Q: What surface of the target does this binder cover?

A: The target is a bacterial RelE/ParE family toxin from a type II toxin-antitoxin system. The binder, a nanobody, covers a largely helical face and the strand beside it, where hydrophobic side chains lie among charged ones. All structures and binding effects here come from computer prediction, not from experiments.

Q: The target sequence is: MTYRLEFTARSKAQLGKLPKNAQVRLAERIAALADDPRPPGSRKIKGHSDCYRIRWGDYRIVYTIVDKDLVVLVVCAGHRREVYERLASMEPTIRQLRREELD

The starting nanobody, numbered sequentially along its chain, is: QVQLVESGGGSVQAGGSLRLSCAASGVTSDGYSLGWFRQAPGKQREFVAAIYRFIDFTYYADSVKGRFTITRDNAKNTMYLQMDSLKPEDTAVYYCNAVKPGSGGRKDDYWGQGTQVTVSS

Computed backbone of the complex, before any changes:
């Protein structure tokens, strides 16, 4: 069973701004989500259904899983100091995106 | 089944250019990376370039940076290696490769049969 890997335009831009070594390491972890969207190194984010983060060093990727449609949607990327503030501001957008995937 | 077929190899003078293609049937997961390796006679196979299917991140060996460009066309399931400013030390058999990372560090690796590139001085 394989998941499609999707990015919001903002998360793609955020990931591209990270240092090259962080891009490489995080991309490896994102690629593995296609076959296992909840790997041992992921953590569920409190207060968000099916939102998770993976990390490397001080950097984080936050994604949501739509199991019905077999989609992993990356919603933000960044330094750990910034990524959770970004996620909080995106909450209505995440809910809308998840509804559109279902209908 | 994953099958990789290289084409575009040949002989060229130093300073010339070649474009390699890899037709990658059966590569359907976004988690795959596609890449090129090469092996000169009597040497170990070495990494040349790679690209992910899900994002336009590219990686190059230092020896080819600025001279080689990897691209992909996901609609055709095909990957390309544009090789410019070729040198005699680029002479090798070039292999197309597909890698799917798994949870826990296990990987599925697939290889083509290779295409010869010969660069004359």
């Amino acid at each position: 069973m394989t998941y499609r890997l999707e990015f919001t335009a903002r998360s793609k831009a955020q990931l591209g701004k990270l240092p090259k070594n962080a891009q490489v390491r995080l991309a490896e972890r994102i690629a593995a989500l296609a076959d296992d969207p909840r790997p041992p190194g992921s953590r569920k984010i409190k207060g968000h259904s099916d939102c998770y983060r993976i990390r490397w060093g001080d950097y984080r990727i936050v994604y949501t899983i739509v199991d019905k449609d077999l989609v992993v949607l990356v919603v933000c990327a960044g330094h750990r100091r910034e990524v959770y503030e970004r996620l909080a501001s995106m909450e209505p957008t995440i809910r809308q995106l998840r509804r559109e995937e279902l209908d | 089944q994953v099958q990789l077929v290289e084409s575009g190899g040949g002989s060229v003078q130093a300073g010339g250019s070649l474009r390699l293609s890899c037709a990658a049937s059966g590569v359907t997961s976004d988690g795959y990376s596609l890449g090129w390796f090469r092996q000169a006679p009597g040497k170990q196979r070495e990494f040349v370039a790679a690209i992910y299917r899900f994002i336009d991140f590219t990686y190059y060996a230092d020896s080819v940076k600025g001279r080689f460009t990897i691209t992909r066309d996901n609609a055709k399931n095909t990957m390309y290696l544009q090789m410019d400013s070729l040198k005699p030390e680029d002479t090798a058999v070039y292999y197309c490769n597909a890698v799917k990372p798994g949870s826990g560090g296990r990987k599925d690796d697939y290889w083509g049969q290779g295409t010869q590139v010969t660069v004359s001085s």

In the first round, should the binder swap S29N bind worse than the starting design?

A: Yes, it is predicted to bind worse. Ser29 in CDR1 hydrogen-bonds to the target's Thr2, whereas the variant has no reliable pose. Asparagine can also hydrogen-bond, but may be too large here. The starting design stays.

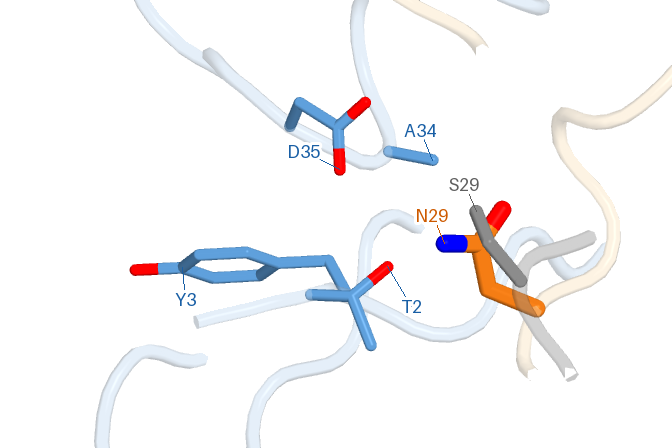
S29N laid onto the earlier pose near the target's Thr2, Ala34 and Asp35, with the old side chain gray, the new one orange and target residues blue. Only one of the repeated predictions is pictured each time, with dashes for its possible hydrogen bonds; a bond that most other predictions lack is treated as absent in the text.

Q: Does G102K weaken or strengthen the grip?

A: It strengthens the predicted grip and becomes the best design so far. Gly102 in CDR3 has no steady contact, and lysine only grazes the target's Ala32. Elsewhere, the binder's Tyr59 gains a hydrogen bond to Gln23 and its Pro101 meets Glu28, while Ser29 loses its bond to Thr2 and Tyr52 leaves Ala31. Replacing flexible glycine may help by resettling the loop.

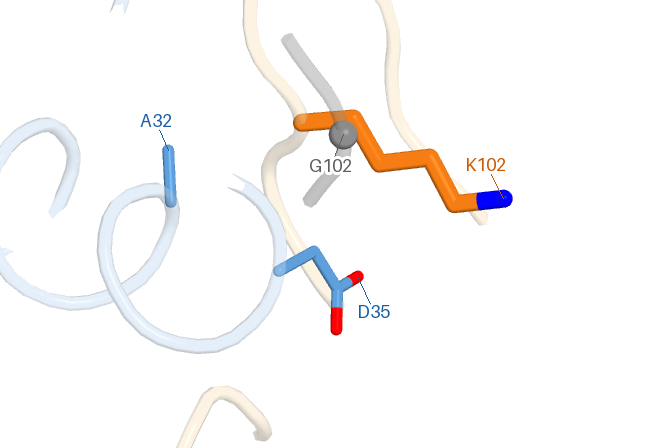
G102K beside the target's Ala32 and Asp35.

Q: What does S29P do to affinity?

A: It sharply lowers predicted affinity. Ser29 now only brushes the target's Thr2, Ala34 and Asp35, yet proline leaves the pose uncertain. Its ring restricts the backbone, which may distort CDR1.

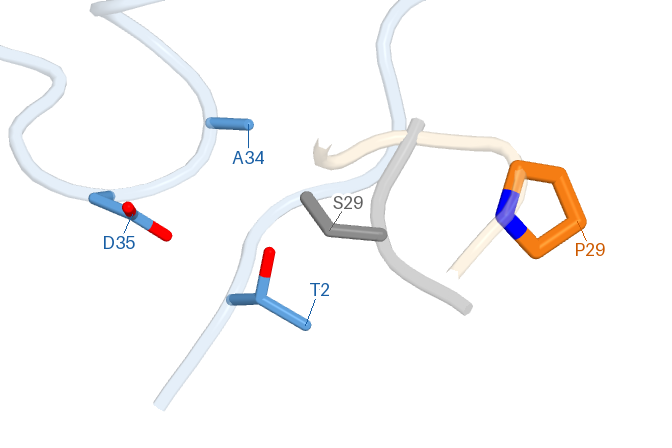
S29P laid onto the earlier pose near the target's Thr2, Ala34 and Asp35.

Q: True or false: F54I would outperform the best design so far.

A: False, it is expected to underperform. Phe54 in CDR2 rests in a hydrophobic patch formed by the target's Leu5, Phe7, Ala27, Ile30 and Ala31. Isoleucine gives no dependable pose, perhaps because it cannot cover what a flat ring does.

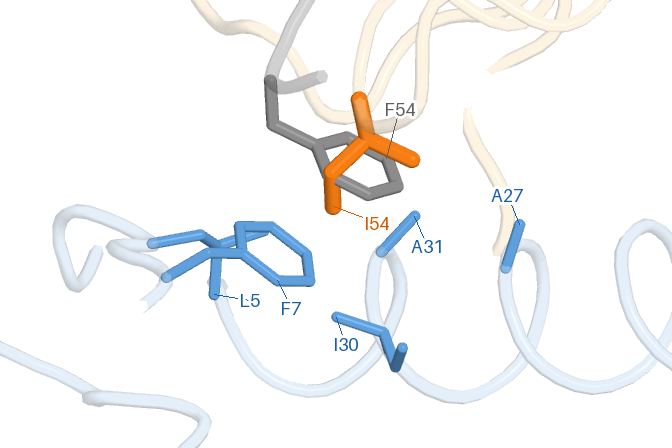
F54I at the target's Leu5, Phe7, Ala27, Ile30 and Ala31.

Q: Should Y52N bind worse than the best design so far?

A: Yes, far worse in the prediction. Tyr52 in CDR2 lies against the target's Ala27, and with asparagine the binder's placement is unclear. A small polar amide is probably a poor substitute for a ring over this nonpolar spot.

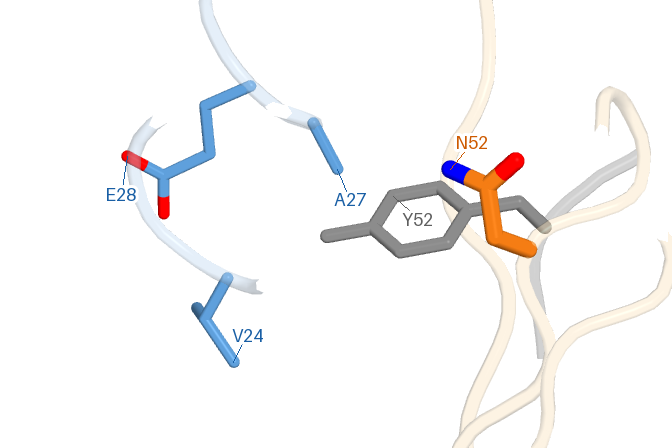
Y52N laid onto the earlier pose near the target's Val24, Ala27 and Glu28.

Q: Does S103K weaken or strengthen the hold?

A: It weakens the modelled hold. Ser103 in CDR3 skims the target's Ala32, Asp36, Pro39 and Pro40. Lysine might in principle pair with the aspartate, but no trustworthy pose emerges to show that, or to explain the loss.

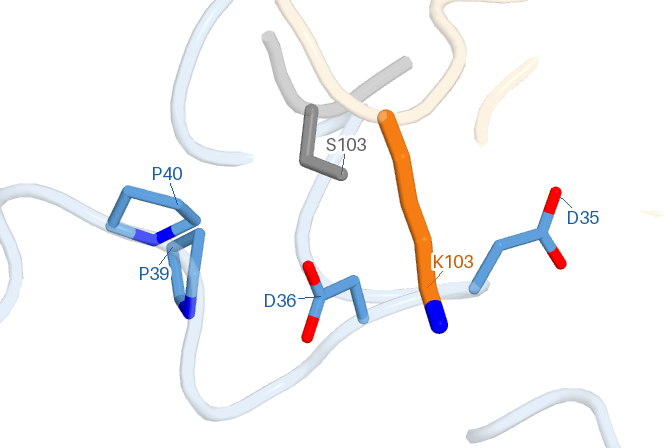
S103K near the target's Asp35, Asp36, Pro39 and Pro40.

Q: How does S29T affect affinity?

A: Predicted affinity falls steeply. Serine's light contact with the target's Thr2, Ala34 and Asp35 gives way to an uncertain pose. Threonine keeps the hydroxyl and adds a methyl, which suggests that room or backbone shape is the constraint.

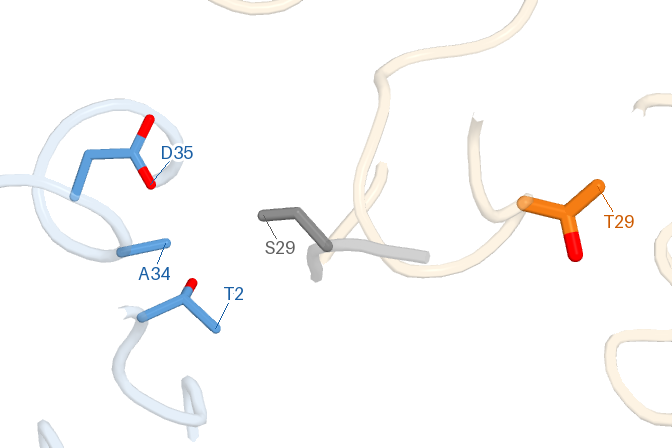
S29T laid onto the earlier pose near the target's Thr2, Ala34 and Asp35.

Q: True or false: P101Y would beat the best design so far.

A: False, it is predicted to fall short. Pro101 in CDR3 sits against the target's Glu28 and Ala31. Tyrosine brings bulk, a hydroxyl and a freer backbone, and without a credible pose it is unclear which matters.

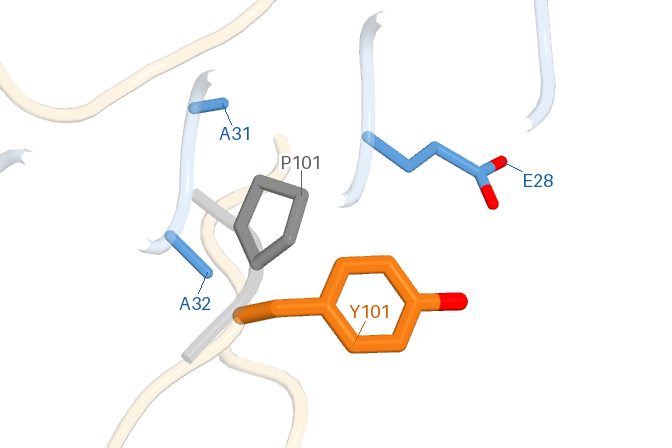
P101Y laid onto the earlier pose near the target's Glu28, Ala31 and Ala32.

Q: Would Y59E bind worse than the best design so far?

A: Yes, the prediction is worse. Tyr59 in CDR2 leans on the target's Lys20 and Val24 and hydrogen-bonds to Gln23. Glutamate yields no settled pose. Any attraction to the lysine seems not to repay the loss of the ring.

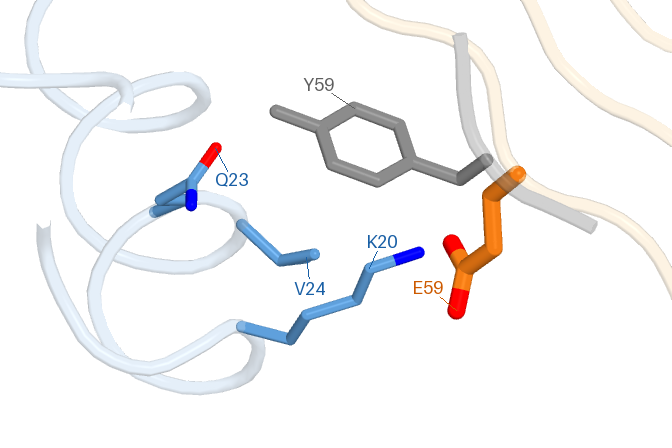
Y59E beside the target's Lys20, Gln23 and Val24.

Q: Does F54V loosen or tighten the grip?

A: It loosens the predicted grip. Phenylalanine spans the target's hydrophobic patch from Leu5 and Phe7 to Ala31, while valine leaves the pose in doubt. Being smaller still than isoleucine, it probably underfills the site. The G102K design remains the best so far.

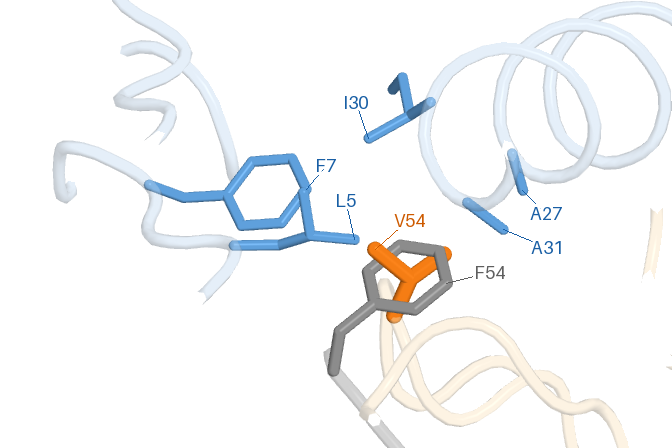
F54V at the target's Leu5, Phe7, Ala27, Ile30 and Ala31.

Q: What does P101F do to affinity?

A: It raises predicted affinity, and this round's swap joins G102K in the best design so far. Phenylalanine meets the same target residues as proline, Glu28 and Ala31, while the binder's Tyr59 loses its hydrogen bond to Gln23. The ring may cover that stretch of helix more fully. Tyrosine's poorer result suggests a hydroxyl is unwelcome, though the contacts do not show why.

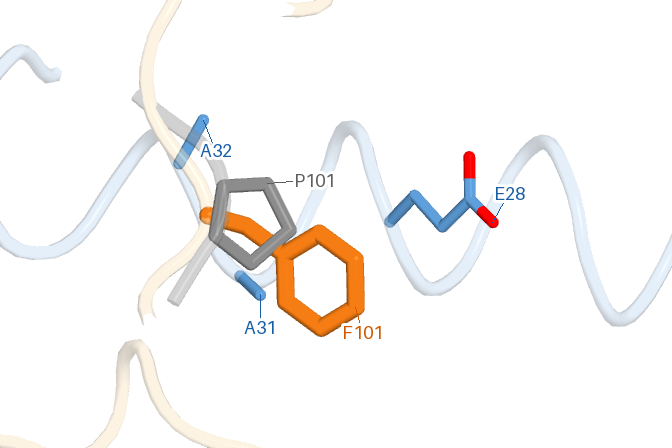
P101F beside the target's Glu28, Ala31 and Ala32.

Q: True or false: with Phe101 in place, S29P would outperform the best design so far.

A: False, it is expected to underperform badly. Ser29 still just grazes the target's Thr2, Ala34 and Asp35, and proline again leaves no reliable pose. The change in CDR3 does not appear to ease the demands on CDR1.

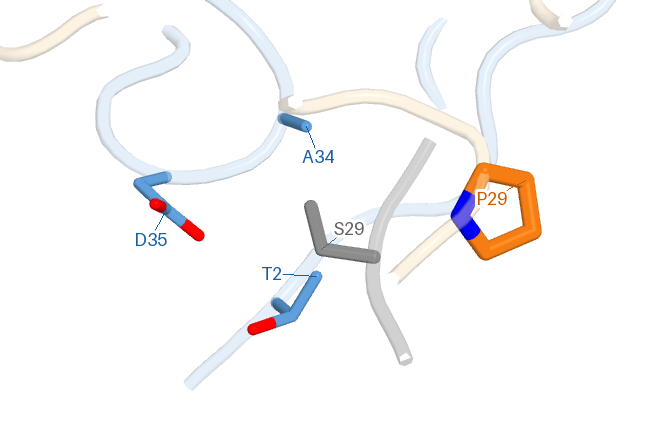
S29P laid onto the earlier pose by the target's Thr2, Ala34 and Asp35.

Q: Should F54V bind worse on this background?

A: Yes, it is predicted to bind worse, and this time a pose suggests why. Valine keeps the target's Leu5 and Phe7 on the strand but loses Ala27, Ile30 and Ala31 on the helix. It seems too short to bridge the two.

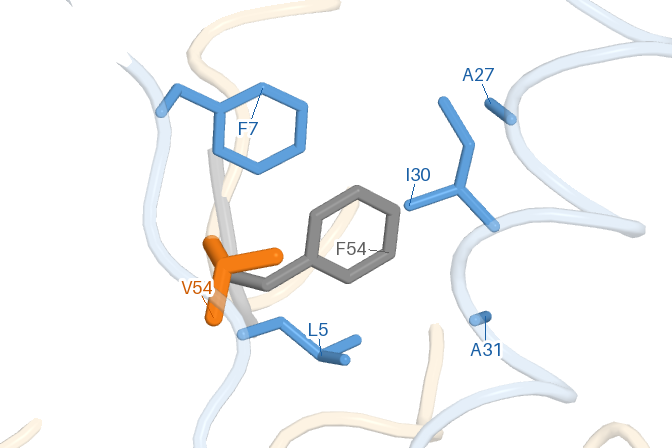
F54V among the target's Leu5, Phe7, Ala27, Ile30 and Ala31.

Q: Does F54I weaken or strengthen this design's grip?

A: It weakens the computed grip. Isoleucine retains the target's Leu5, Phe7 and Ile30 but misses Ala27 and Ala31. The binder's Phe57 also loses Gly16, and its Tyr59 loses Lys20, so the ring at 54 may help seat the rest of CDR2.

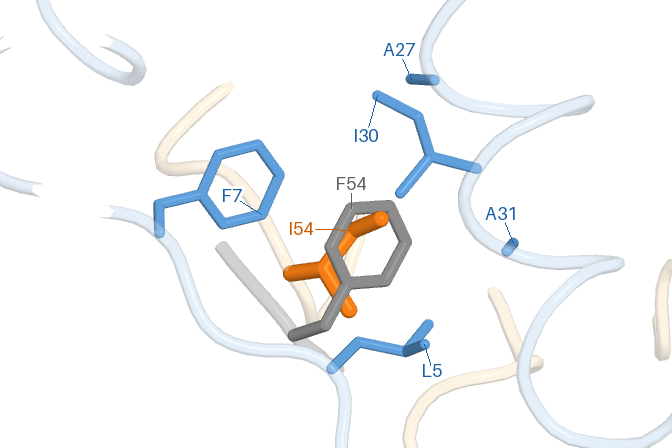
F54I among the target's Leu5, Phe7, Ala27, Ile30 and Ala31.

Q: What does S103A do to affinity?

A: Nothing meaningful; predicted affinity holds steady. In this design Ser103 hydrogen-bonds to the target's Asp36, whereas alanine only skims Ala32, Asp36, Pro39 and Pro40. That bond seems worth little, perhaps because water can replace it. Serine stays.

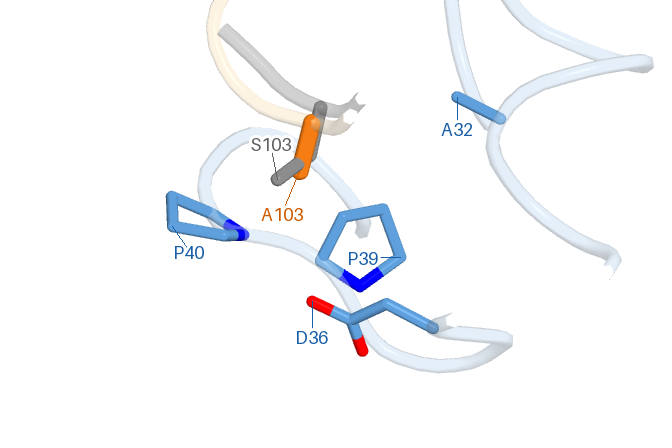
S103A near the target's Ala32, Asp36, Pro39 and Pro40.

Q: True or false: K100N would outdo the best design so far.

A: False, it is predicted to do far worse. Lys100 in CDR3 forms a salt bridge with the target's Asp35. With neutral asparagine the binder adopts a different pose, in which residue 100 merely brushes the target's Lys12. The bridge probably helps fix the binder's orientation.

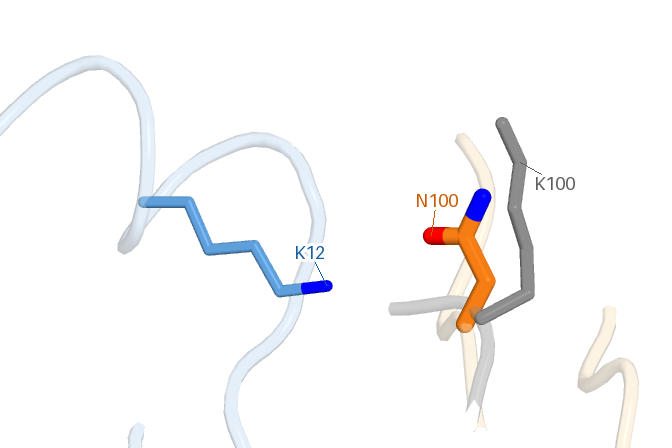
K100N near the target's Lys12, with the old binder laid onto the new pose.

Q: Should K100R bind worse than the best design so far?

A: Yes, much worse by prediction. Arginine keeps the positive charge, yet the bridge to the target's Asp35 disappears, the pose changes, and residue 100 has no lasting contact. Charge alone appears insufficient; lysine's length and compact tip may matter too.

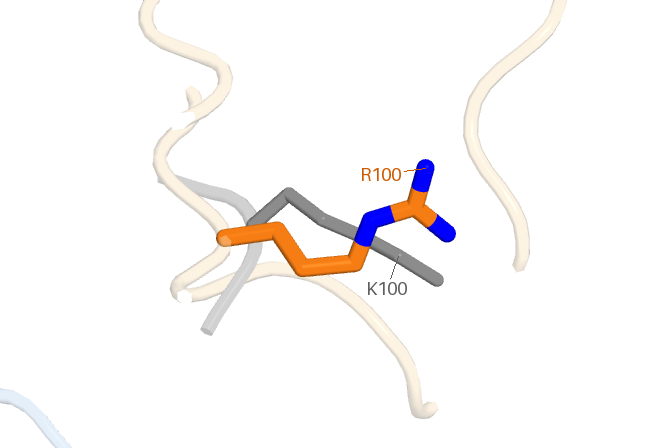
K100R with the old binder laid onto the new pose, where no target residue is close enough to draw.

Q: Does S103L weaken or strengthen the hold?

A: It strengthens the predicted hold and joins G102K and P101F in the best design so far. Leucine trades serine's hydrogen bond for packing against the target's Asp36 and Pro39. Elsewhere, the binder's Ser29 settles against Thr2, while its Asp56 forms a salt bridge with the target's Lys12 and its Phe57 leans on that lysine. A medium-sized nonpolar side chain plausibly suits the proline ring better than tiny alanine or charged lysine, though the distant gains may contribute.

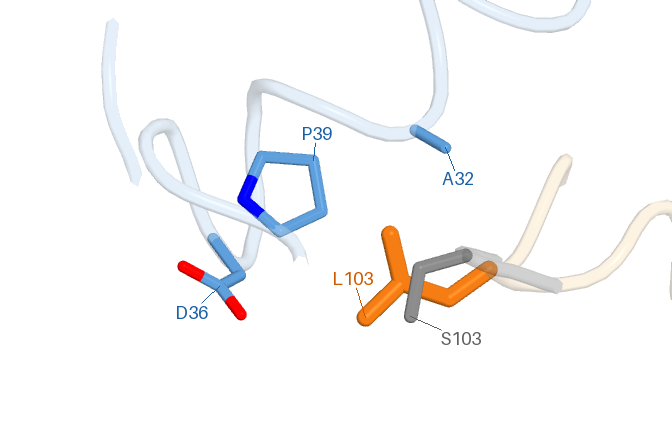
S103L beside the target's Ala32, Asp36 and Pro39.

Q: How does L103W change affinity?

A: Predicted affinity stays about the same. Tryptophan keeps the target's Pro39, gives up Asp36, and reaches Arg29, Ala32, Gly41 and Ile54. The wider contact brings no net gain, perhaps because fitting the bulky ring has a cost. Leucine stays.

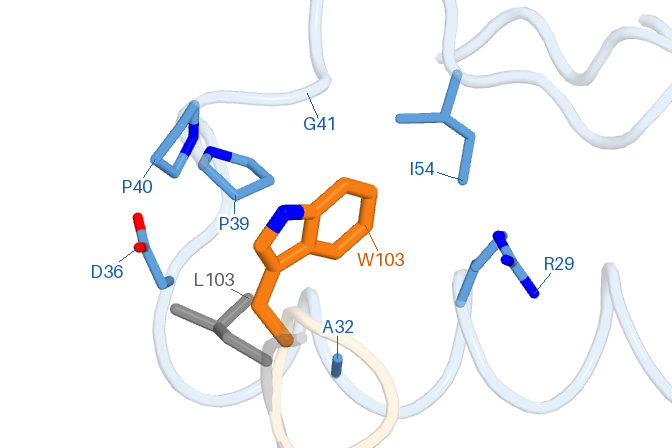
L103W among the target's Arg29, Ala32, Asp36, Pro39, Pro40, Gly41 and Ile54.

Q: Which design is best overall?

A: The one carrying P101F, G102K and S103L, all in CDR3. It is predicted to bind far better than the start, with moderate confidence in the modelled interface.

Its sequence is: QVQLVESGGGSVQAGGSLRLSCAASGVTSDGYSLGWFRQAPGKQREFVAAIYRFIDFTYYADSVKGRFTITRDNAKNTMYLQMDSLKPEDTAVYYCNAVKFKLGGRKDDYWGQGTQVTVSS

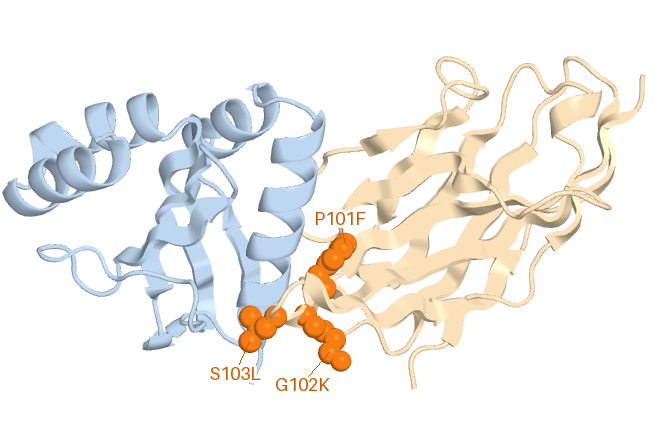
The final complex, with the target pale blue, the binder pale orange and the side chains that differ from the start as orange spheres.

Q: What does this target want from a binder?

A: The predictions favor an aromatic core in CDR2. The binder's Phe54 bridges the target's strand and helix, Tyr52 covers Ala27, and Tyr59 lies along Lys20 and Val24. The smaller aliphatic or polar replacements tried at these positions all cost predicted affinity.

Around that core, they favor binder lysine at 100, facing the target's Asp35, and serine at 29, beside Thr2. In CDR3 they also prefer phenylalanine at 101 over the target's Glu28 and Ala31, lysine rather than glycine at 102, and a sizeable hydrophobic residue at 103 against Pro39, where leucine is enough.

Other binder contacts are modelled but untested by swaps: Asp30 bonds to the backbone of the target's Leu5, Ile55 and Phe57 add packing, and Asp56 and Lys107 pair with the target's Lys12 and Glu28, respectively.

The predictions argue against asparagine, proline or threonine at 29, asparagine or arginine at 100, tyrosine at 101 and lysine at 103. Even chemically similar replacements can be costly on this surface, so shape appears to matter alongside charge and hydrophobicity.